Biochemist: The target is the sulfur carrier protein ThiS from Pseudomonadota: MLQHEASTELIVNGRKTVSEAGTLAALIVEQGLGEAKVATALNGQFVPEARRATTALSSGDRVEIVSARQGG

The starting minibinder is: SLDAAKRKLDDLLNSQGLSGQRNLLRFIVDFFQGKIQRGEATEAAFQEFKDDLKEVVDIILDFLLKDNPAASKELEDIIAEIVREARRLMN

Here is the predicted structure of the unmutated complex.
């Protein structure tokens, strides 16, 4: 494992989450959702799938991730 | 009205246990409504609004309500109403 970037602290679905992801797409994979159908928002703004790989994350960012699975 | 359609959306999706998906749909609608209110709603912004709605609605219809045709039809009708009301307000 290469130590390249410092981790950031995000708020993911209302919970503090330490992450090494630089983009929203990378965060989804880090969260184990890379093969799930998901919809996402960053800081109260929807981010479509096509823009996730170019959407950078910063410390303190609030990310909502909702999946195709029903909750429960 | 747009606000009435938004309430129907909230009621339906909350009743189905889909509050997370409801929240994302409301982010999309409220963002575009803000553009309308500021006189910034262009045709390109309207098309993006429809595309964004479709991304979330497709997840709901294809995976979460696929076995509930009555709720699926109600959602489709509510989304169509939201789109019609947003178009009307752009004028």
């Amino acid at each position: 494992m290469l130590q390249h970037e410092a981790s950031t602290e995000l708020i993911v679905n209302g919970r503090k989450t330490v992450s090494e992801a630089g983009t929203l797409a990378a965060l989804i994979v880090e969260q184990g959702l890379g093969e799930a159908k998901v919809a996402t928002a960053l800081n109260g703004q929807f981010v479509p799938e096509a823009r996730r790989a170019t959407t950078a994350l910063s410390s303190g960012d609030r990310v909502e991730i909702v999946s195709a699975r029903q909750g429960g | 009205s747009l606000d009435a359609a938004k309430r129907k959306l909230d009621d339906l999706l909350n009743s189905q246990g889909l509050s997370g998906q409801r929240n994302l749909l409301r982010f999309i609608v409220d963002f575009f409504q803000g553009k309308i209110q500021r006189g910034e709603a262009t045709e390109a912004a309207f098309q993006e609004f429809k595309d964004d709605l479709k991304e979330v609605v497709d997840i709901i219809l294809d995976f979460l309500l696929k076995d509930n045709p009555a709720a699926s039809k109600e959602l489709e009708d509510i989304i169509a109403e939201i789109v019609r009301e947003a178009r009307r307000l752009m004028n």

Structural biologist: All structures and binding effects here are computed predictions, with no experimental measurements behind them.

Biochemist: Binder Leu24, in helix 2, touches target Ala39, Thr40, Phe46 and Val66. What does Leu24Ile do to complex formation?

Structural biologist: Complex formation is predicted to be favoured, so this becomes the working design. Ile24 touches the same residues; its earlier branching may simply fit this largely hydrophobic strand surface better.

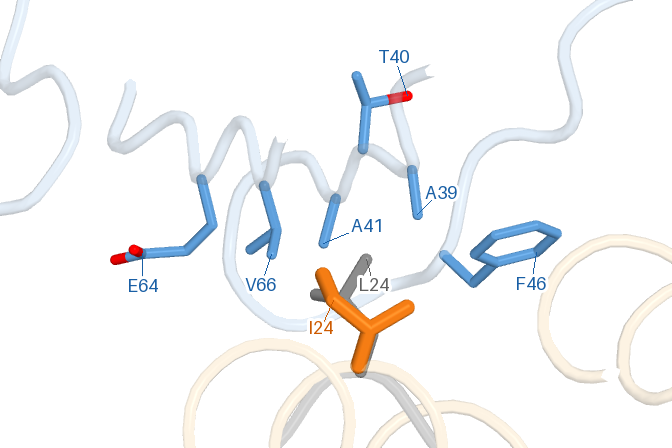
Leu24Ile is shown with the old side chain gray, the new one orange and target residues, including Ala39, Phe46 and Val66, blue. Each close-up shows one of several predicted models, with close polar atoms joined by dashes; the discussion ignores those that don't recur across predictions.

Biochemist: Binder Gln21 touches target Val66, while binder Lys66, in a loop, has no steady contact. Does Gln21Glu/Lys66Pro bind better or worse?

Structural biologist: Worse; predicted binding drops, and neither swap stays. Glu21 still meets Val66, Pro66 finds no steady partner, and binder Ile59 gains target Ala39. A charge beside valine could be costly, as could proline's restriction of the loop.

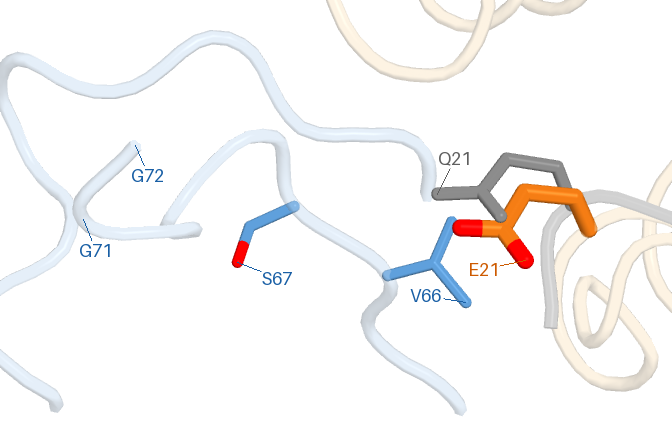
Gln21Glu is shown with target Val66, Ser67, Gly71 and Gly72.

Biochemist: Binder Glu48, in helix 3, forms a salt bridge with target Arg51. Is Glu48Ile beneficial?

Structural biologist: No, it is predicted to be highly detrimental, so Glu48 stays. The binder cannot be placed reliably, leaving its new contacts unknown. Isoleucine cannot pair with arginine's charge, which may explain the loss.

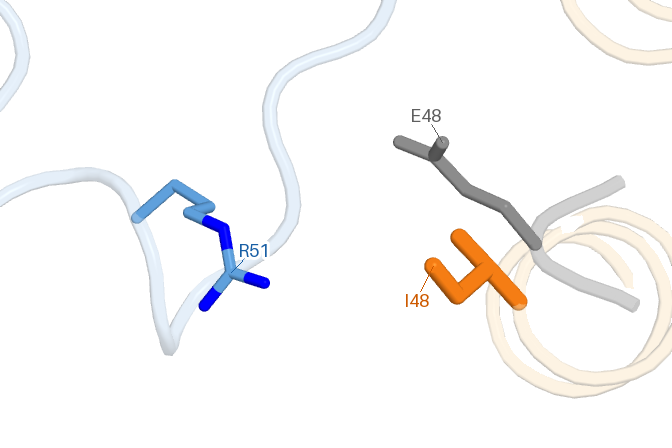
Glu48Ile is shown with target Arg51.

Biochemist: Binder Asp52 rests against target Phe46, and binder Leu64 against target Ala68. What consequence does Asp52Phe/Leu64Thr have?

Structural biologist: Predicted binding becomes much weaker, and both swaps are dropped. No dependable arrangement emerges. A ring at 52 might crowd Phe46, and threonine offers Ala68 less hydrophobic surface, but their effects cannot be separated.

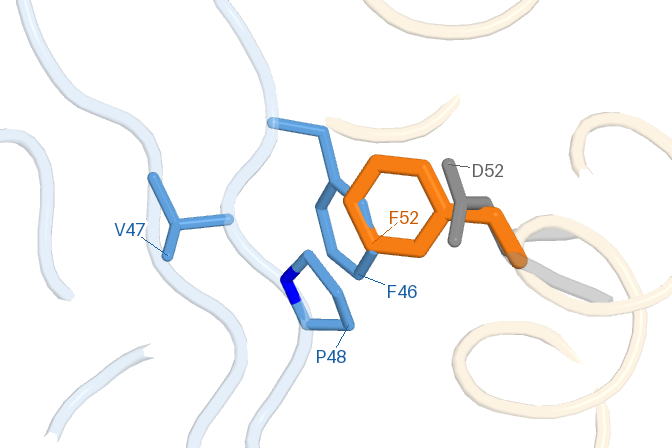
Asp52Phe is laid onto the earlier design's pose, with target Phe46, Val47 and Pro48.

Biochemist: Binder Phe31 touches target Gln45, and Asp52 again starts against Phe46. What do you expect from Phe31Gly/Asp52Asn?

Structural biologist: Binding is likely comparable, so the working design stands. Gly31 has no steady contact, while Asn52 keeps Phe46. This suggests that neither the ring at 31 nor the charge at 52 is essential.

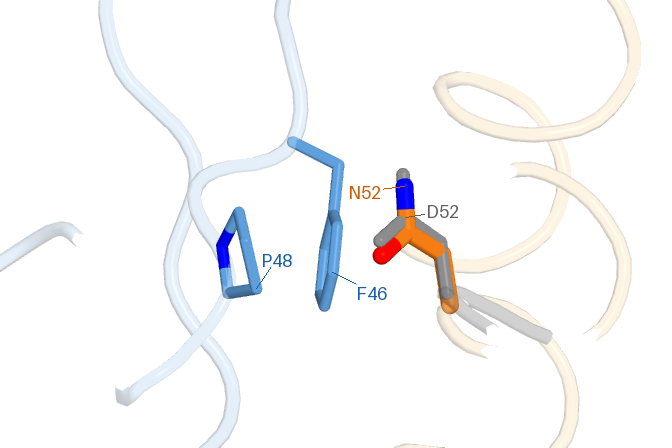
Asp52Asn is shown with target Phe46 and Pro48.

Biochemist: Binder Gly20 only grazes target Val66, which Gln21 also touches. How does Gly20Arg/Gln21Glu affect complex formation?

Structural biologist: It is predicted to be strongly disfavoured, so neither swap is kept. Arg20 hydrogen-bonds to target Asn13, forms a salt bridge with target Glu64 and, like Glu21, touches Val66. Binder Asp58 pairs with target Lys37. However, Ile24 loses target Ala39 and Thr40, and binder Phe27 trades target Ala41 for Gln45 and Phe46. The added polar contacts seem to come at the cost of helix 2's fit.

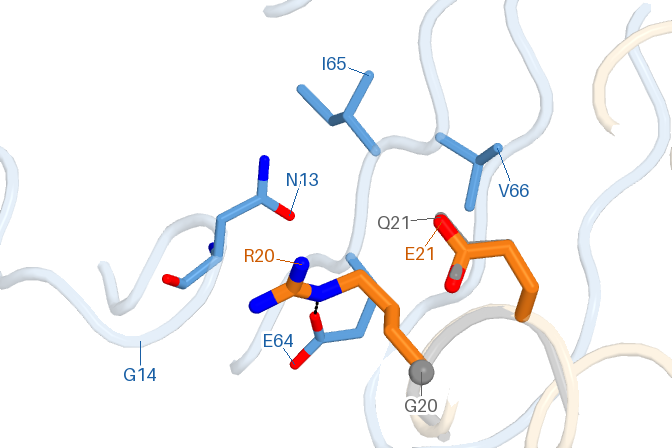
Gly20Arg/Gln21Glu is shown with target Asn13, Glu64 and Val66, the old binder laid onto the new pose.

Biochemist: In the working design, binder Ile59 lies against target Lys37. Would Ile59Val bind better or worse?

Structural biologist: Far worse in the prediction, so Ile59 stays. Val59 touches target Lys37, Val38 and Val66, but Ile24 loses Ala39 and Val66. Perhaps the shorter side chain lets helix 3 settle differently, disturbing helix 2.

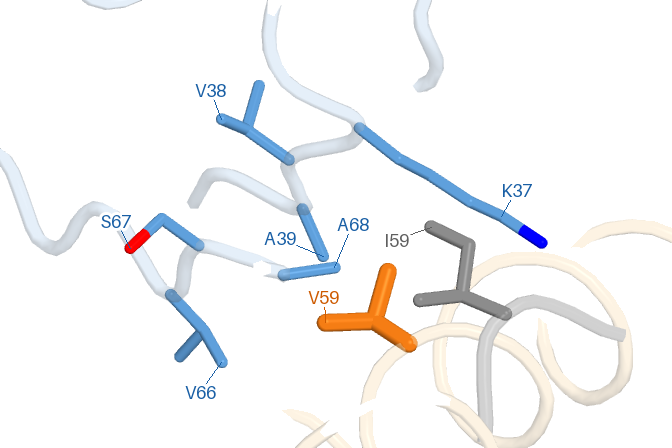
Ile59Val is shown with target Lys37, Val38, Ala39 and Val66.

Biochemist: Back to binder Asp52 and Leu64, which touch target Phe46 and Ala68 respectively. Does Asp52Glu/Leu64Glu help?

Structural biologist: No, it is predicted to be very detrimental and is set aside. The placement is too uncertain to read contacts from. Burying a charge against Ala68 is a plausible penalty, though the longer side chain at 52 may also matter.

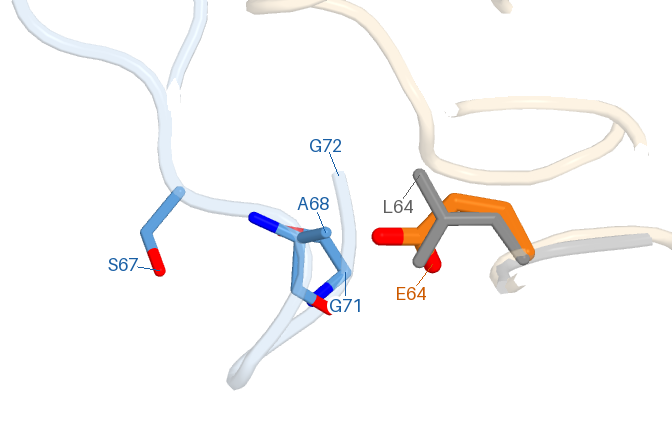
Leu64Glu is laid onto the earlier design's pose, with target Ser67, Ala68, Gly71 and Gly72.

Biochemist: With binder Phe31 on target Gln45 and Leu64 on Ala68, what follows from Phe31Ala/Leu64Phe?

Structural biologist: Computed binding becomes weaker, so the working design is unchanged. Ala31 loses steady contact, Phe64 meets target Ser67 and Ala68, and Ile59 gains Ala39. Because an earlier design tolerates losing the ring at 31, I suspect the bulk at 64, although that swap is not isolated.

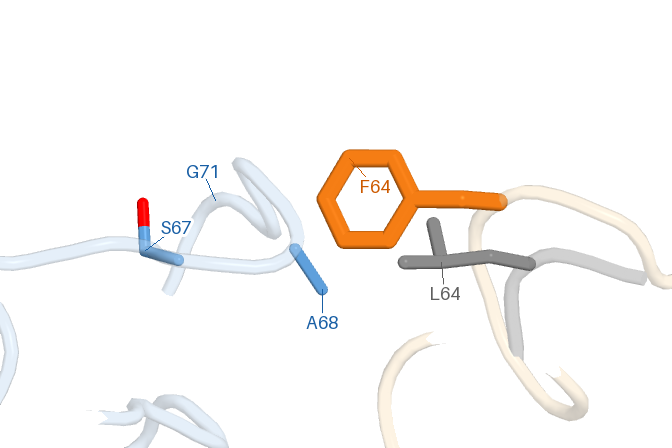
Leu64Phe is shown with target Ser67, Ala68 and Gly71.

Biochemist: Binder Gln21 touches target Val66, and binder Asn23 has no steady partner. What is the expected outcome of Gln21Leu/Asn23Arg?

Structural biologist: Binding is likely improved, and both swaps join the working design. Leu21 reaches target Val66, Ala68 and Gly72, and the backbones of binder Gly20 and Leu21 hydrogen-bond to Gly72's backbone. Arg23 lies against target Glu64 in a salt bridge. Ile59 gains Ala39, while Ile24 loses Thr40. Better hydrophobic coverage, the charge pair or both could be responsible.

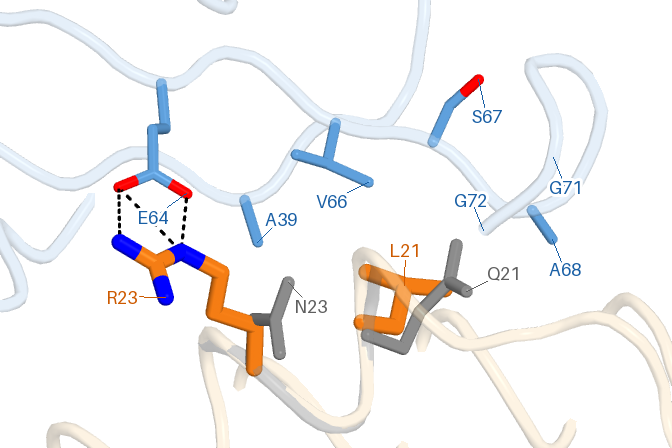
Gln21Leu/Asn23Arg is shown with target Glu64, Val66, Ala68 and Gly72.

Biochemist: Binder Phe27 covers target Ala41, Gly44 and Glu64. What is the prediction for Phe27Val?

Structural biologist: It is predicted to leave complex formation about the same, and is not adopted. Val27 touches target Gln45 and Phe46 instead, and Arg23 loses its close packing with Glu64. The new contacts may offset those lost.

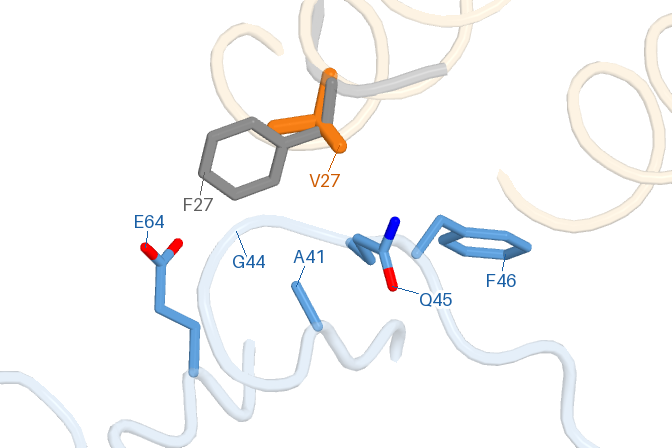
Phe27Val is shown with target Ala41, Gly44, Gln45, Phe46 and Glu64.

Biochemist: Binder Leu21 contacts target Val66, Ala68 and Gly72, and Phe27 still covers Ala41, Gly44 and Glu64. If I order Leu21Trp/Phe27Tyr, should I expect better or worse binding?

Structural biologist: Better; predicted binding improves, and this is the new working design. Trp21 spreads across target Ala39, Val66, Ser67 and Ala68. Tyr27 keeps the ring's contacts and adds a hydrogen bond to Glu64, and Ile24 regains Thr40. The backbone bonds to Gly72 go, as does the packing of Arg23 against Glu64 and of binder Glu55 against Phe46. The broad indole, the added hydroxyl or both presumably outweigh those losses.

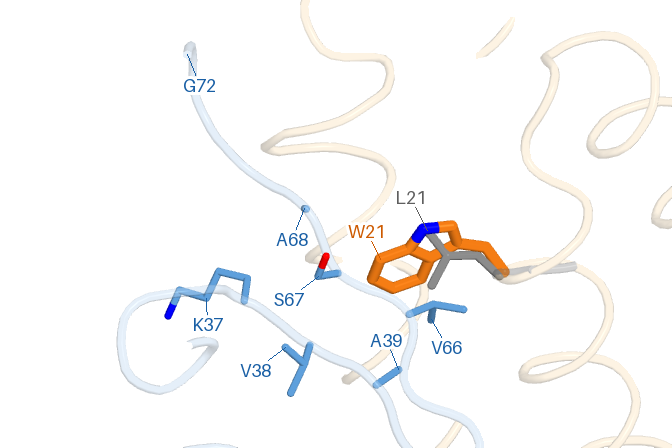
Leu21Trp is shown with target Ala39, Val66, Ser67 and Ala68.

Biochemist: Binder Ile28 leans on target Phe46. Can Ile28Val be regarded as beneficial?

Structural biologist: No, it is predicted to be inconsequential, and Ile28 stays. Val28 still reaches Phe46, although Ile24 loses Ala39. A slightly smaller hydrophobic residue apparently suffices here.

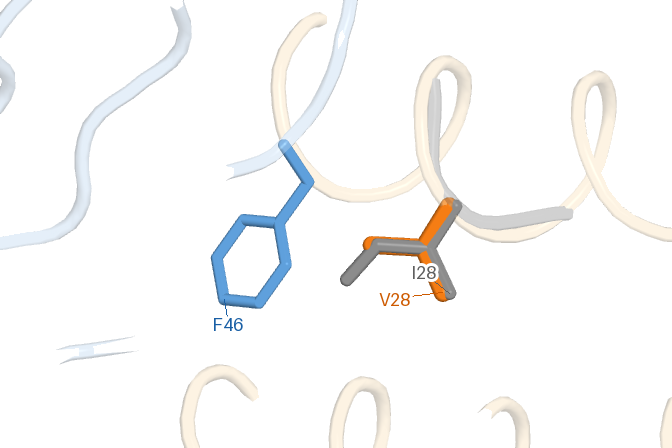
Ile28Val is shown with target Phe46.

Biochemist: Binder Ile24 touches target Ala39, Thr40, Phe46 and Val66. Binder Glu55 touches target Pro48, pairs with Arg52 and hydrogen-bonds to the backbone of Glu49, despite their like charges. What does Ile24Val/Glu55Lys do to binding?

Structural biologist: Modelled binding becomes weaker, so neither swap carries forward. Val24 retains only Phe46, and Lys55 merely brushes Pro48, without the hydrogen bond or salt bridge. Either the thinner hydrophobic contact or the charge reversal near Arg52 could account for it.

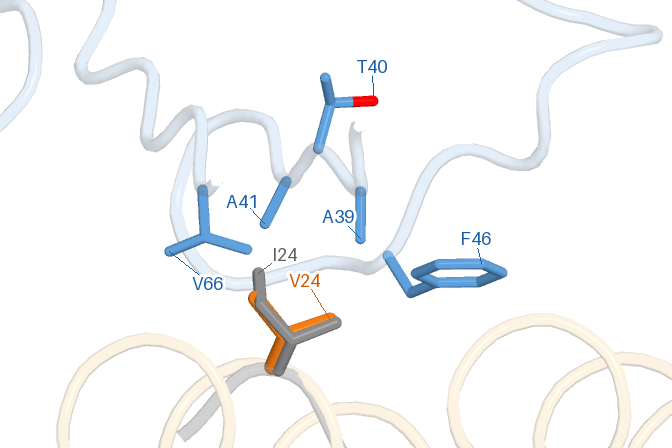
Ile24Val is shown with target Ala39, Thr40, Phe46 and Val66.

Biochemist: Binder Tyr27 touches target Ala41 and Gly44 and hydrogen-bonds to target Glu64, while binder Leu64 meets Ala68. How should Tyr27His/Leu64Met compare?

Structural biologist: It is likely comparable to the working design, which stays. His27 gives up Ala41 but hydrogen-bonds to Glu64 and the Gly44 backbone. Met64 touches target Ala68 and Gly71, while Trp21 loses Ala68. Each swap seems to preserve a role: a polar ring at 27 and a flexible hydrophobic chain at 64.

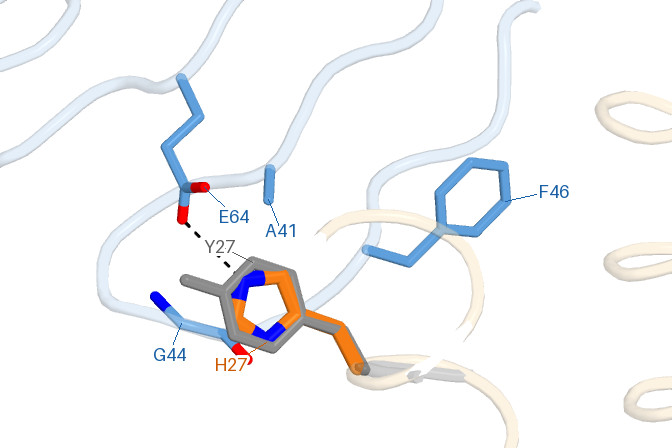
Tyr27His is shown with target Ala41, Gly44, Phe46 and Glu64.

Biochemist: Binder Ile59 sits against target Lys37. What does Ile59Tyr mean for complex formation?

Structural biologist: It is predicted to be disfavoured, so Ile59 remains. Tyr59 still touches Lys37, but binder Trp21 and Phe63 lose Ala68, and Glu55 loses its salt bridge with Arg52. The larger ring may push neighbouring contacts apart.

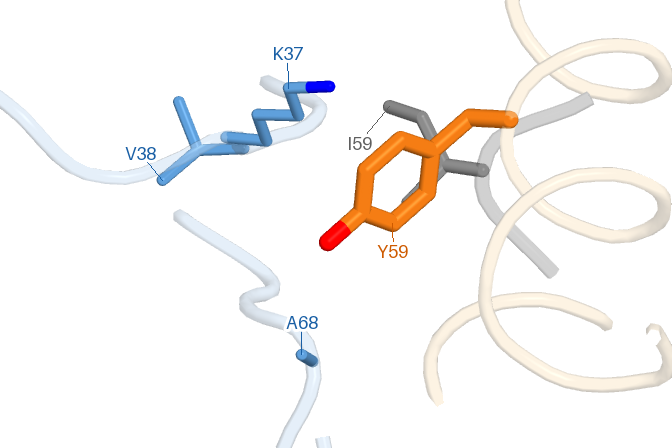
Ile59Tyr is shown with target Lys37, Val38 and Ala68.

Biochemist: Which design ranks best overall?

Structural biologist: The one carrying Gln21Trp/Asn23Arg/Leu24Ile/Phe27Tyr, predicted to bind far better than the start, with a confidently modelled interface. Its sequence is: SLDAAKRKLDDLLNSQGLSGWRRILRYIVDFFQGKIQRGEATEAAFQEFKDDLKEVVDIILDFLLKDNPAASKELEDIIAEIVREARRLMN

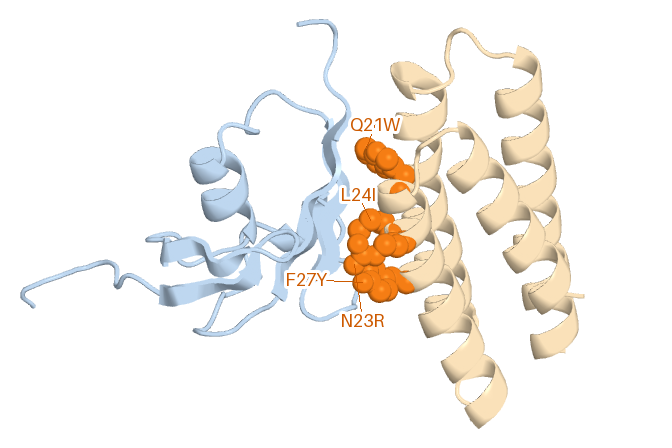
The whole final complex is shown with the target pale blue, the binder pale orange and the side chains that differ from the start as orange spheres.

Biochemist: So what does this target want from a binder?

Structural biologist: The predictions favour hydrophobic cover over target Ala39, Phe46, Val66 and Ala68, with polar partners around it. On binder helix 2, that means isoleucine at 24, the only swap to improve the prediction alone, and a large hydrophobic residue at 21. Binder Arg23 and Tyr27 supply a salt bridge and a hydrogen bond to target Glu64, though each arrives with a swap at 21, and 27 tolerates other side chains.

Binder Ile28, Asp52 and Val56 surround target Phe46, with valine tolerated at 28 and asparagine apparently so at 52. Along helix 3, the predictions favour keeping Glu55 opposite target Arg52, Ile59 against Lys37, and Phe63 and Leu64 over Ala68. They also favour keeping Glu48, although its salt bridge is not among the final contacts.

They argue against shrinking 59 to valine, enlarging it to tyrosine, or putting isoleucine at 48. Less certainly, because the evidence comes from paired swaps, they disfavour arginine at 20, glutamate at 21, valine at 24, larger residues at 52, lysine at 55, and polar or aromatic residues at 64. New contacts appear to be a poor trade when they unseat helix 2 from the target's strands.